Side-chain requirements of a minibinder for a Knr4/Smi1-like domain

The target is a Knr4/Smi1-like domain-containing protein from Micromonospora, of which the sequence used here may represent a single domain. Its binding site is a largely hydrophobic surface formed by helices, bordered by loops and short strands. All structures and outcomes described here are computed, and none has been checked by experiment.

Target sequence: MAQEAVGRPLPPDLRAWWLYADGARFGPHVGDSGWLIPPGFVPYSIAEALKIRRLWMDVAREIGPLEQLEAFVDAENNRPAGTACHTWLPAWMPVATNHGGGNLFVDLRGGPQYGCVMEFYRDAGALAEPAWNDVAAMLYDIADRLTENEAQLDQAGLLYWQ

The starting design is a minibinder of 90 residues: MSVLDEDDNSEDYKKLFEILEELVAEEQKLVAEGKFEEALVIFIKILAEIIAYLQKNKKNPKPKKKFKEAVKELFEKSGLSKFWKDKNKN

Structure prediction before any mutation:
Amino acid sequence: MAQEAVGRPLPPDLRAWWLYADGARFGPHVGDSGWLIPPGFVPYSIAEALKIRRLWMDVAREIGPLEQLEAFVDAENNRPAGTACHTWLPAWMPVATNHGGGNLFVDLRGGPQYGCVMEFYRDAGALAEPAWNDVAAMLYDIADRLTENEAQLDQAGLLYWQ
Amino acid sequence: MSVLDEDDNSEDYKKLFEILEELVAEEQKLVAEGKFEEALVIFIKILAEIIAYLQKNKKNPKPKKKFKEAVKELFEKSGLSKFWKDKNKN
């Protein structure tokens, strides 16, 4: 399971997210749901998330000497959740992609910001501030945006946020 | 006005809200039982149904005021946001 792969407990809202994303049991199709997380992230299934986590961790290992990298990653992986790092960390669980090298992830490191949702970009690493305090806050932001008429469709029928 | 009330749009809208009312009732029951993680799964399904409805309407008009008000009313009925907001205070 995803918790065993990361070696850290999953917060309940992330578990709920993946019960939906992995099942898609009430929607027509997971990919056809057309979910876009503001500003333009498409959710991963659990299998996709684990594959992408492995990919980013493999990319990190190609950057420098293995022994120095392992010590660096171990140290950073034990810093508080919500702190930036240029290299993908084992405690980061991806949840969505913008299909352009950007990823949303849940930071499973310890501390007051455990379970926050952060943005990662290939060239910048993790941005300095969490996008949301947790997955539930992300979901309620989406709900607020839906009620405030922020969801729009382009000519091809793709969802975008104003 | 009659264009905005075409049978296809009325029927899809009605079907959407029948589904949403059932999901909200299920969510409220789960909240009353203290099953907040399961209730959040239902909340996610509610969001997915609304988004799917918006995507089916390829005419690309913004949702009507009645739609937005009805959606707000549904989210307010859930009670789930109160649980997660209280959790975030800690």
């Amino acid at each position: 399971m995803a918790q065993e792969a990361v070696g850290r407990p999953l917060p309940p809202d992330l578990r709920a997210w993946w019960l939906y994303a992995d099942g898609a049991r009430f929607g027509p199709h997971v990919g056809d749901s057309g979910w876009l997380i503001p500003p333009g992230f498409v959710p991963y299934s659990i299998a996709e998330a684990l594959k992408i986590r492995r990919l980013w961790m493999d990319v990190a290992r190609e950057i420098g000497p293995l022994e120095q990298l392992e010590a660096f990653v171990d140290a950073e992986n034990n810093r508080p959740a919500g702190t930036a790092c240029h290299t993908w960390l084992p405690a980061w669980m991806p949840v969505a992609t913008n299909h352009g090298g950007g990823n949303l992830f849940v930071d499973l490191r310890g501390g007051p910001q455990y379970g926050c949702v952060m943005e990662f970009y290939r060239d910048a690493g993790a941005l300095a501030e969490p996008a949301w305090n947790d997955v539930a806050a992300m979901l309620y932001d989406i709900a607020d945006r839906l009620t405030e008429n922020e969801a729009q469709l382009d000519q091809a029928g793709l969802l975008y946020w104003q | 006005m009659s264009v905005l009330d075409e049978d296809d749009n009325s029927e899809d809208y009605k079907k959407l809200f029948e589904i949403l009312e059932e999901l909200v009732a299920e969510e409220q029951k789960l909240v009353a039982e203290g099953k907040f993680e399961e209730a959040l799964v239902i909340f996610i399904k509610i969001l997915a149904e609304i988004i799917a409805y918006l995507q089916k309407n390829k005419k690309n008009p913004k949702p009507k005021k009645k739609f937005k008000e009805a959606v707000k009313e549904l989210f307010e009925k859930s009670g789930l946001s109160k649980f997660w907001k209280d959790k975030n205070k800690n």

The binder's second helix runs across the site, from target residues P12 and R15, past A16, Y20 and L139, to L146 and L159. Its third helix meets target T147, and its fourth meets target Y140. Each candidate carries mutations in the binder and is compared with the best design so far, which it replaces only if it improves on it.

The first candidate, F43L, is predicted to weaken binding. The phenylalanine in the binder's second helix touches target L139 and Y140, whereas leucine reaches only Y140. The smaller side chain probably fills this hydrophobic space less completely.

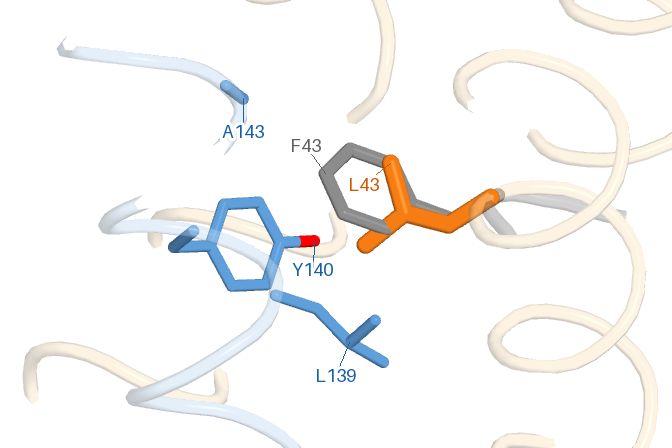
F43L beside target L139, Y140 and A143, with the old side chain in gray, the new one in orange and target residues in blue. The close-ups each come from a single predicted structure, whose polar contacts are dashed; a bond that most other predictions lack is treated as absent in the text.

With S81L, in the fourth helix, predicted affinity increases. Serine lies against target Y140 and forms a backbone hydrogen bond to it. Leucine keeps the packing without that bond, plausibly offering the aromatic ring more nonpolar surface. Elsewhere, binder P61 gains a backbone hydrogen bond with target L153, while binder W84 loses target A136. S81L is carried forward.

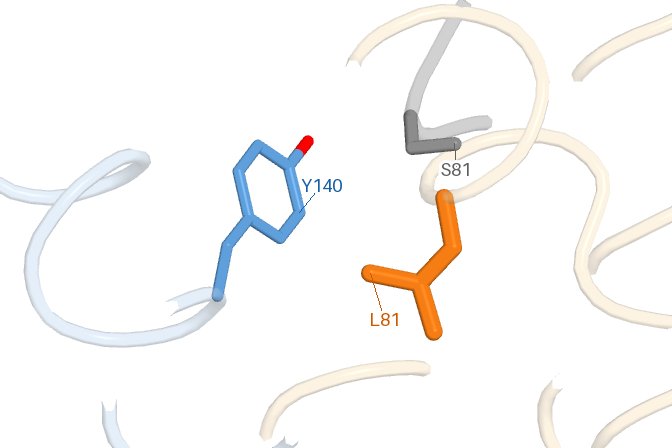
S81L with target Y140.

At the neighboring position, L80F is predicted to destabilize the complex. Leucine rests on target Y140, but phenylalanine finds no lasting contact. Binder F43 also loses Y140, and the return of binder W84 to target A136 apparently does not compensate.

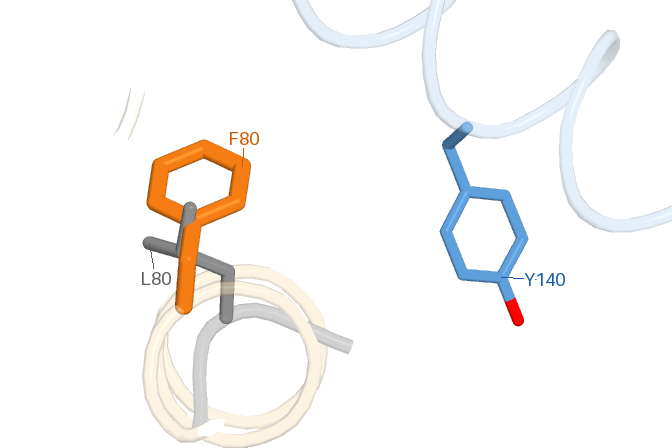
L80F with target Y140.

I44M leaves predicted affinity essentially unchanged. Isoleucine sits mid-way along the second helix against target W17, Y20 and L139. Methionine retains these partners and adds A16, suggesting that a flexible hydrophobic chain can serve equally well. Isoleucine stays.

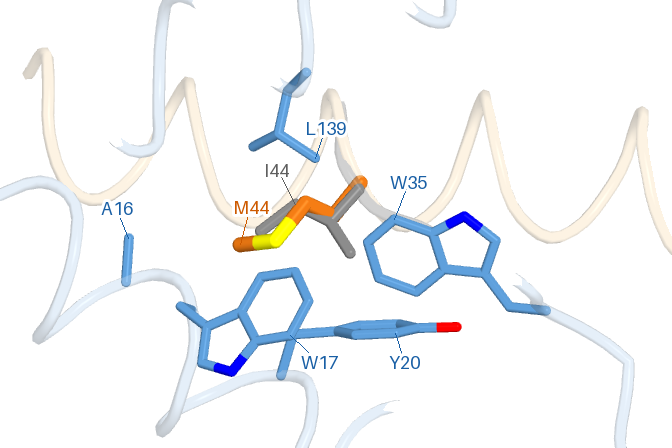
I44M among target A16, W17, Y20, W35 and L139.

E37D+L40Q+E49Y+L54I is predicted to weaken binding greatly. At position 37, the shorter aspartate loses glutamate's salt bridge to target R15 and its contact with A16, keeping only P12. Glutamine at 40 hydrogen-bonds to the backbone of target D13 but gives up leucine's packing on A16 and L139. Position 49 stays off the interface, and I54 settles against target L153. The losses at 37 and 40 are likely causes, though neither is isolated.

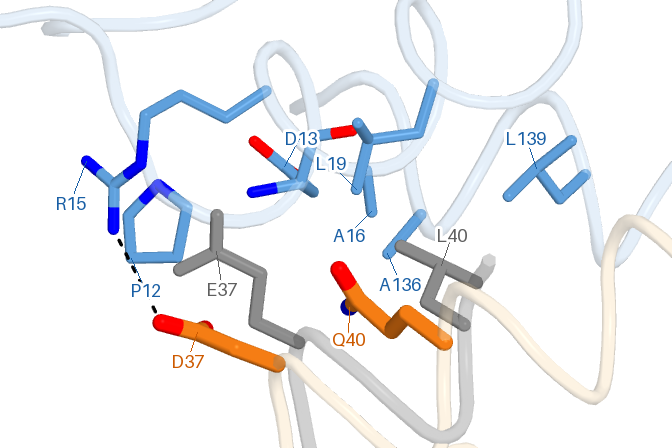
L40Q and E37D near target P12, D13, R15, A16 and L139.

K45Q makes no appreciable difference to predicted binding and is not retained. Lysine only grazes target Y20, while glutamine lies more fully against it. Binder I44 gains target F26 and binder V41 loses target L19, so the small shifts may offset one another.

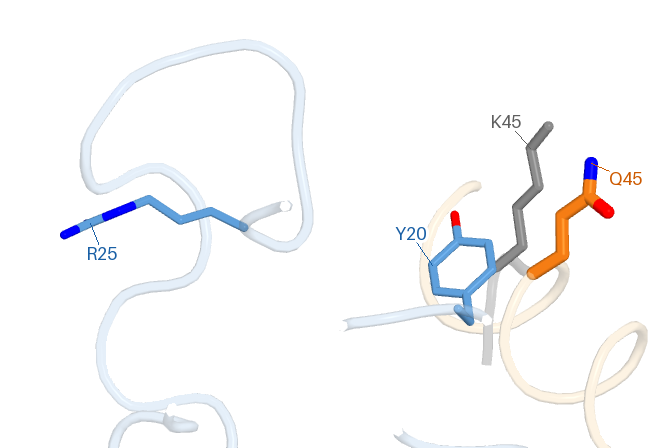
K45Q with target Y20 and R25.

For E37L+L40A+E49R+I50V, predicted affinity decreases sharply. The binder cannot be placed reliably, so its new contacts are unknown. The mutations remove the charge that pairs with target R15, shorten the side chain covering target D13, A16 and L139, and alter positions 49 and 50, which had little or no contact.

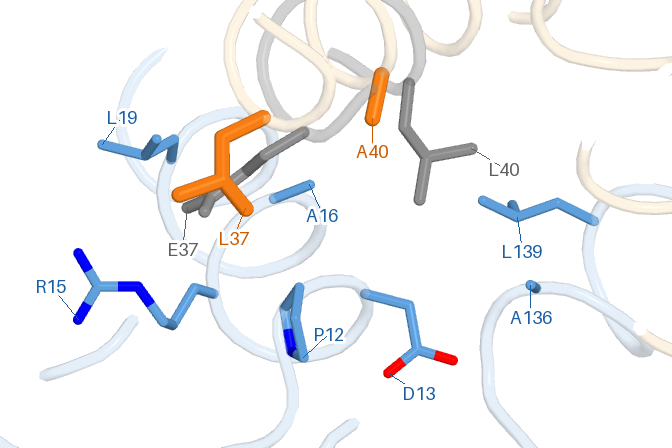
E37L and L40A near target P12, D13, R15, A16 and L139.

E37L+L40A+A48V+E49K is predicted to destabilize the complex severely, again leaving its arrangement uncertain. Valine adds bulk where alanine meets target Y20. The shared E37L+L40A pair suggests that the start of the second helix is an anchor, although both candidates also make position 49 positive.

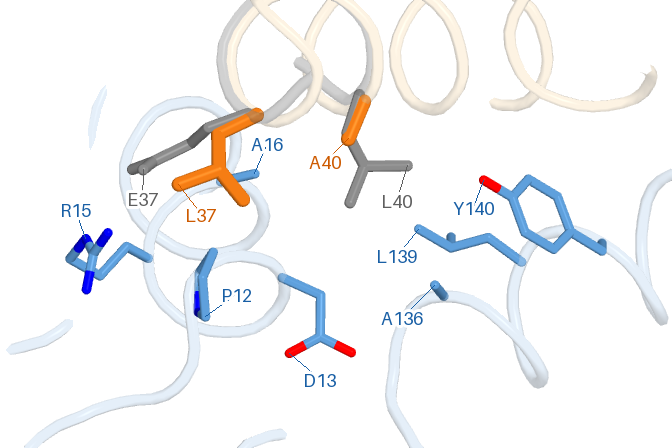
E37L and L40A, with the variant laid onto the earlier design's pose, near target P12, D13, R15, A16 and L139.

W84P lowers predicted affinity. Tryptophan lies against target Y140, whereas proline makes no persistent contact and binder F83 meets Y140 instead. Proline removes a broad aromatic surface and, lacking a backbone NH, may also distort the fourth helix.

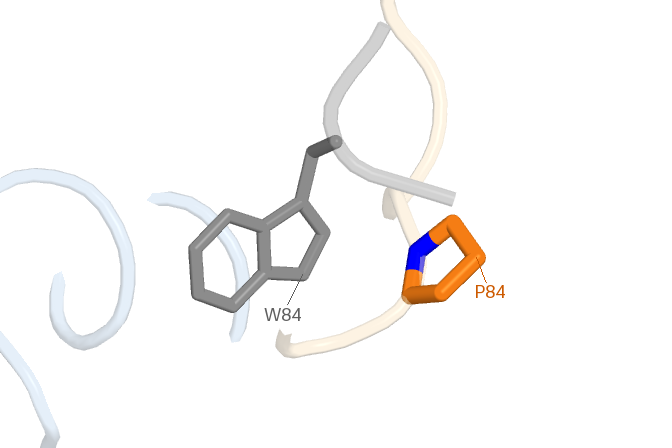
W84P, with the old binder laid onto the new pose and no target residue close enough to be drawn.

The charge reversal K68E, in the third helix, is about neutral for predicted binding and is set aside. Lysine contacts target T147 and E148, while glutamate only brushes L146. The lysine's contacts therefore seem to contribute little.

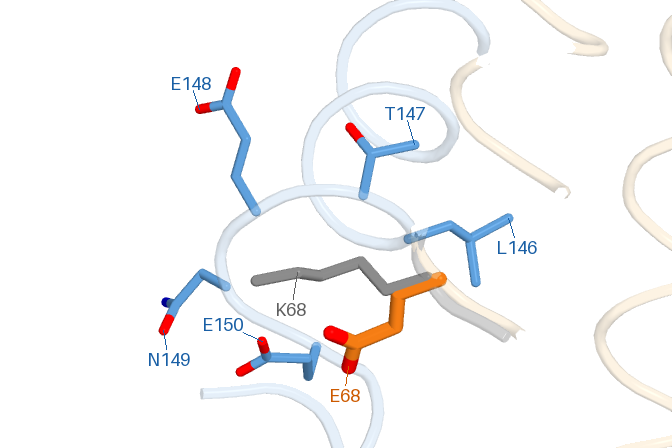
K68E beside target residues L146 through E150.

Q55T+P63L+V71T+K72T is predicted to weaken binding substantially. Glutamine at 55 hydrogen-bonds to the backbone of target G157, a bond the shorter threonine does not make. Position 63 loses a marginal contact with target A151, and position 71 loses target T147, which T72 still touches. The backbone bond between binder P61 and target L153 also disappears. The cost cannot be assigned to one mutation.

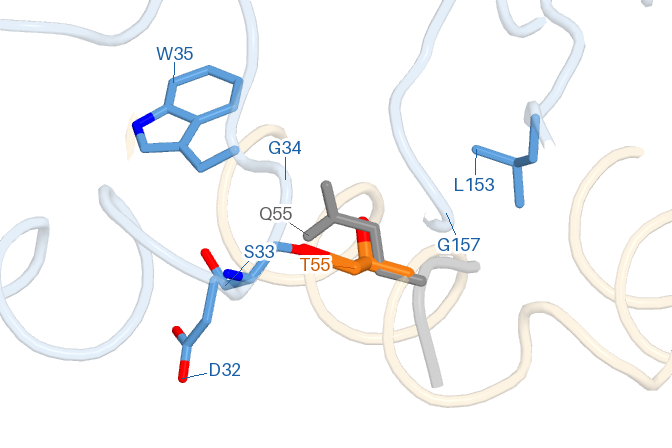
Q55T near target D32, S33, G34, W35, L153 and G157.

Predicted affinity decreases with F43Y. Tyrosine keeps target L139 and Y140 but loses A143, while binder I51 and L80 lose target L36 and Y140, respectively. The added hydroxyl may sit poorly in this nonpolar space. Together with F43L, this suggests a close fit to phenylalanine.

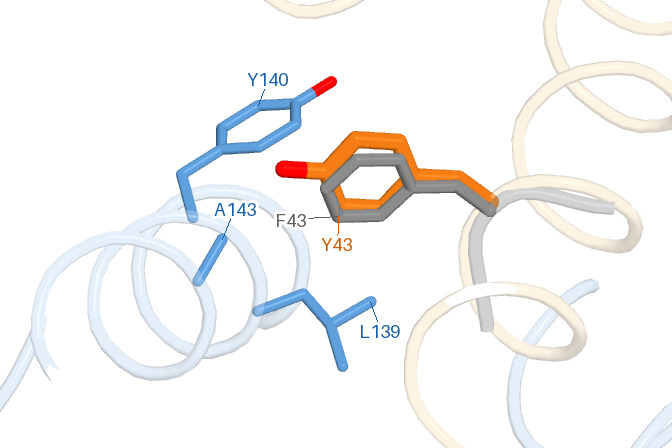
F43Y with target L139, Y140 and A143.

E37K+V41I+P63L+L81D brings a large decrease in predicted affinity, and no dependable model of the complex emerges. Lysine puts a positive charge where glutamate paired with target R15, and aspartate puts a negative one where leucine covered target Y140. Either could be costly, but their effects cannot be separated from the changes at 41, beside target A16 and L19, and at 63.

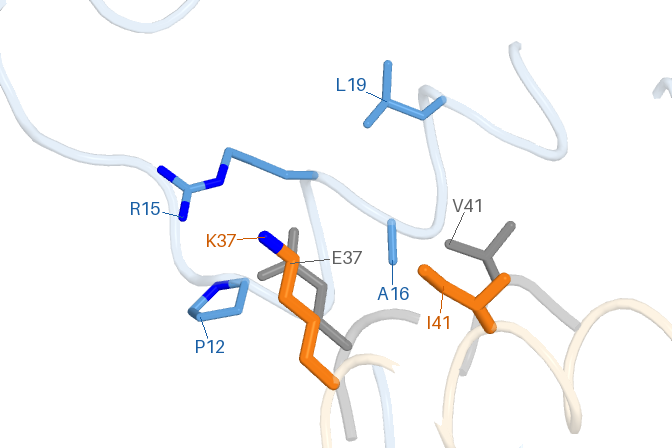
E37K and V41I near target P12, R15, A16 and L19.

N60L+K68L+V71L+L80F is predicted to stabilize the complex. Leucine at 68 keeps target T147 and exchanges E148 for N149. Position 60 shifts its light contact from target L153 to N149 and A151, L71 only skims target L146 and T147, and F80 again loses target Y140. Binder L54, K64 and W84 gain target L153, N149 and A136, respectively, while binder L47 loses target I142 and the P61 backbone bond is lost. Repacking around target N149 may explain the gain, but no single mutation can be credited, and L80F alone was unfavorable. All four are carried forward.

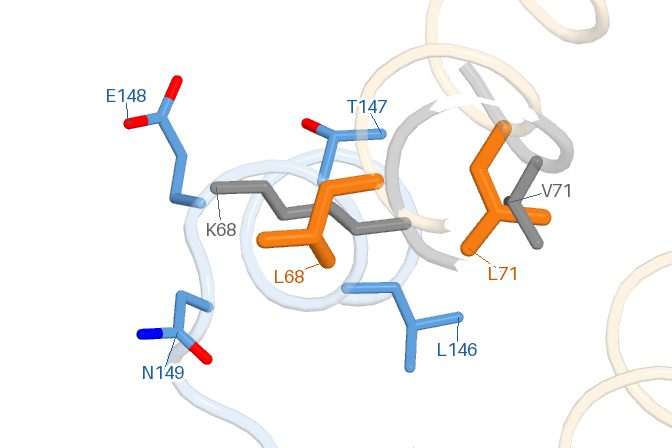
K68L and V71L with target L146, T147, E148 and N149.

The reversion L81S is predicted to weaken binding. Leucine's contact with target Y140 disappears, and the binder adopts a different pose. Leucine thus outperforms serine in both backgrounds, supporting the value of a nonpolar side chain here.

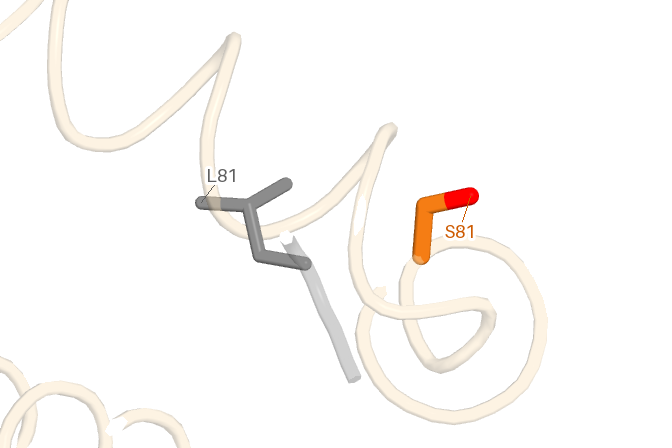
L81S, with the old binder laid onto the new pose and no target residue near enough to be drawn.

With Q55A+K58G+L68H+W84D, predicted affinity decreases. The binder is repositioned, and none of the new residues holds a contact. Q55 had hydrogen-bonded to the backbone of target D32 and L159, K58 had touched target G157, L68 target T147 and N149, and W84 target D134, A136 and Y140. These losses span the site, and their individual costs are unknown.

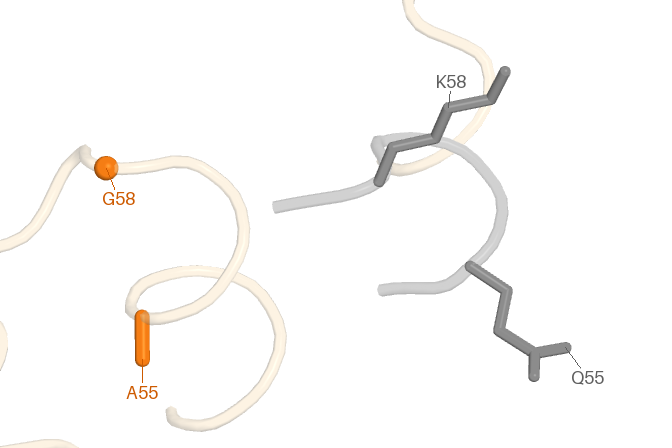
Q55A and K58G, with the old binder laid onto the new pose and no target residue within drawing range.

E22K has no clear effect on predicted affinity and is not adopted. Neither side chain engages the target from this position in the first helix. Contacts gained elsewhere, including a hydrogen bond from binder K64 to target N149, bring no evident benefit.

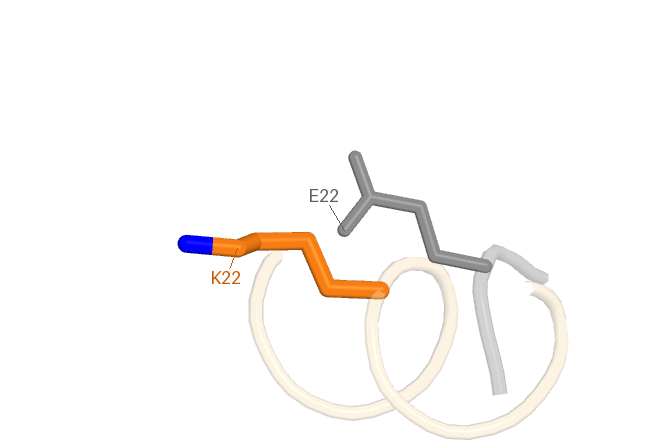
E22K, with no target residue nearby to be drawn.

I44Y is predicted to destabilize the complex greatly. Tyrosine retains target W17, Y20 and L139 but trades A16 for L36, and binder K58 loses target G157. The contacts alone do not explain so large an effect. Since methionine was tolerated, the rigid ring and its hydroxyl may be hard to accommodate.

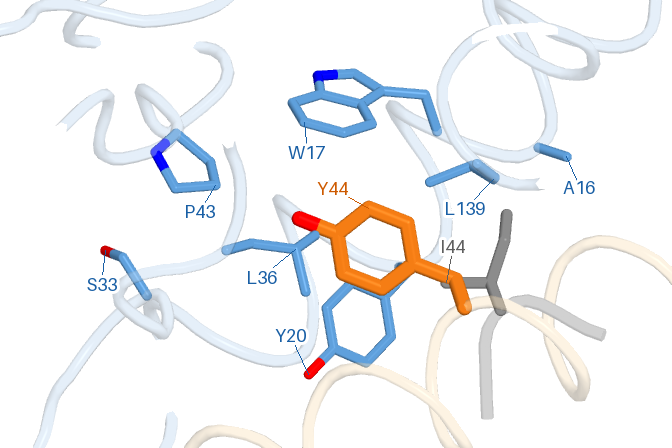
I44Y among target A16, W17, Y20, S33, L36, P43 and L139.

The best design overall carries N60L+K68L+V71L+L80F+S81L. It is predicted to bind far more strongly than the starting design, and its interface is modeled with confidence.

Final sequence: MSVLDEDDNSEDYKKLFEILEELVAEEQKLVAEGKFEEALVIFIKILAEIIAYLQKNKKLPKPKKKFLEALKELFEKSGFLKFWKDKNKN

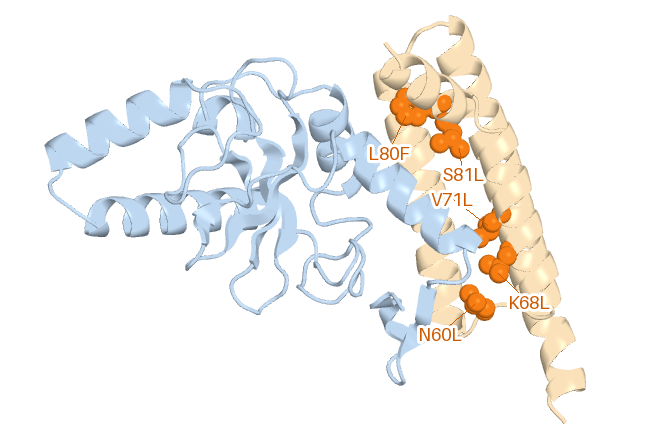
The final complex, with the target in pale blue, the binder in pale orange and side chains that differ from the start as orange spheres.

For this target, the predictions favor a helix that lays well-fitted hydrophobic side chains across target A16, W17, Y20 and L139. Binder position 43 prefers phenylalanine to leucine or tyrosine, and position 44 accepts isoleucine or methionine but not tyrosine. Polar contacts flank this core in the models, with binder E37 pairing with target R15 and binder Q55 reaching the target's backbone. Keeping both, along with binder L40, is favored, although that evidence comes only from combined mutations.

Beyond this helix, the predictions favor covering target Y140 with leucine at binder position 81 and tryptophan at 84. Leucines at binder positions 60, 68 and 71, near target T147 and N149, are supported only as part of a group. The changes to avoid are those that put serine at 81 or proline at 84, that introduce phenylalanine at 80 on its own, or that strip both the salt bridge and the nonpolar packing from the start of the second helix.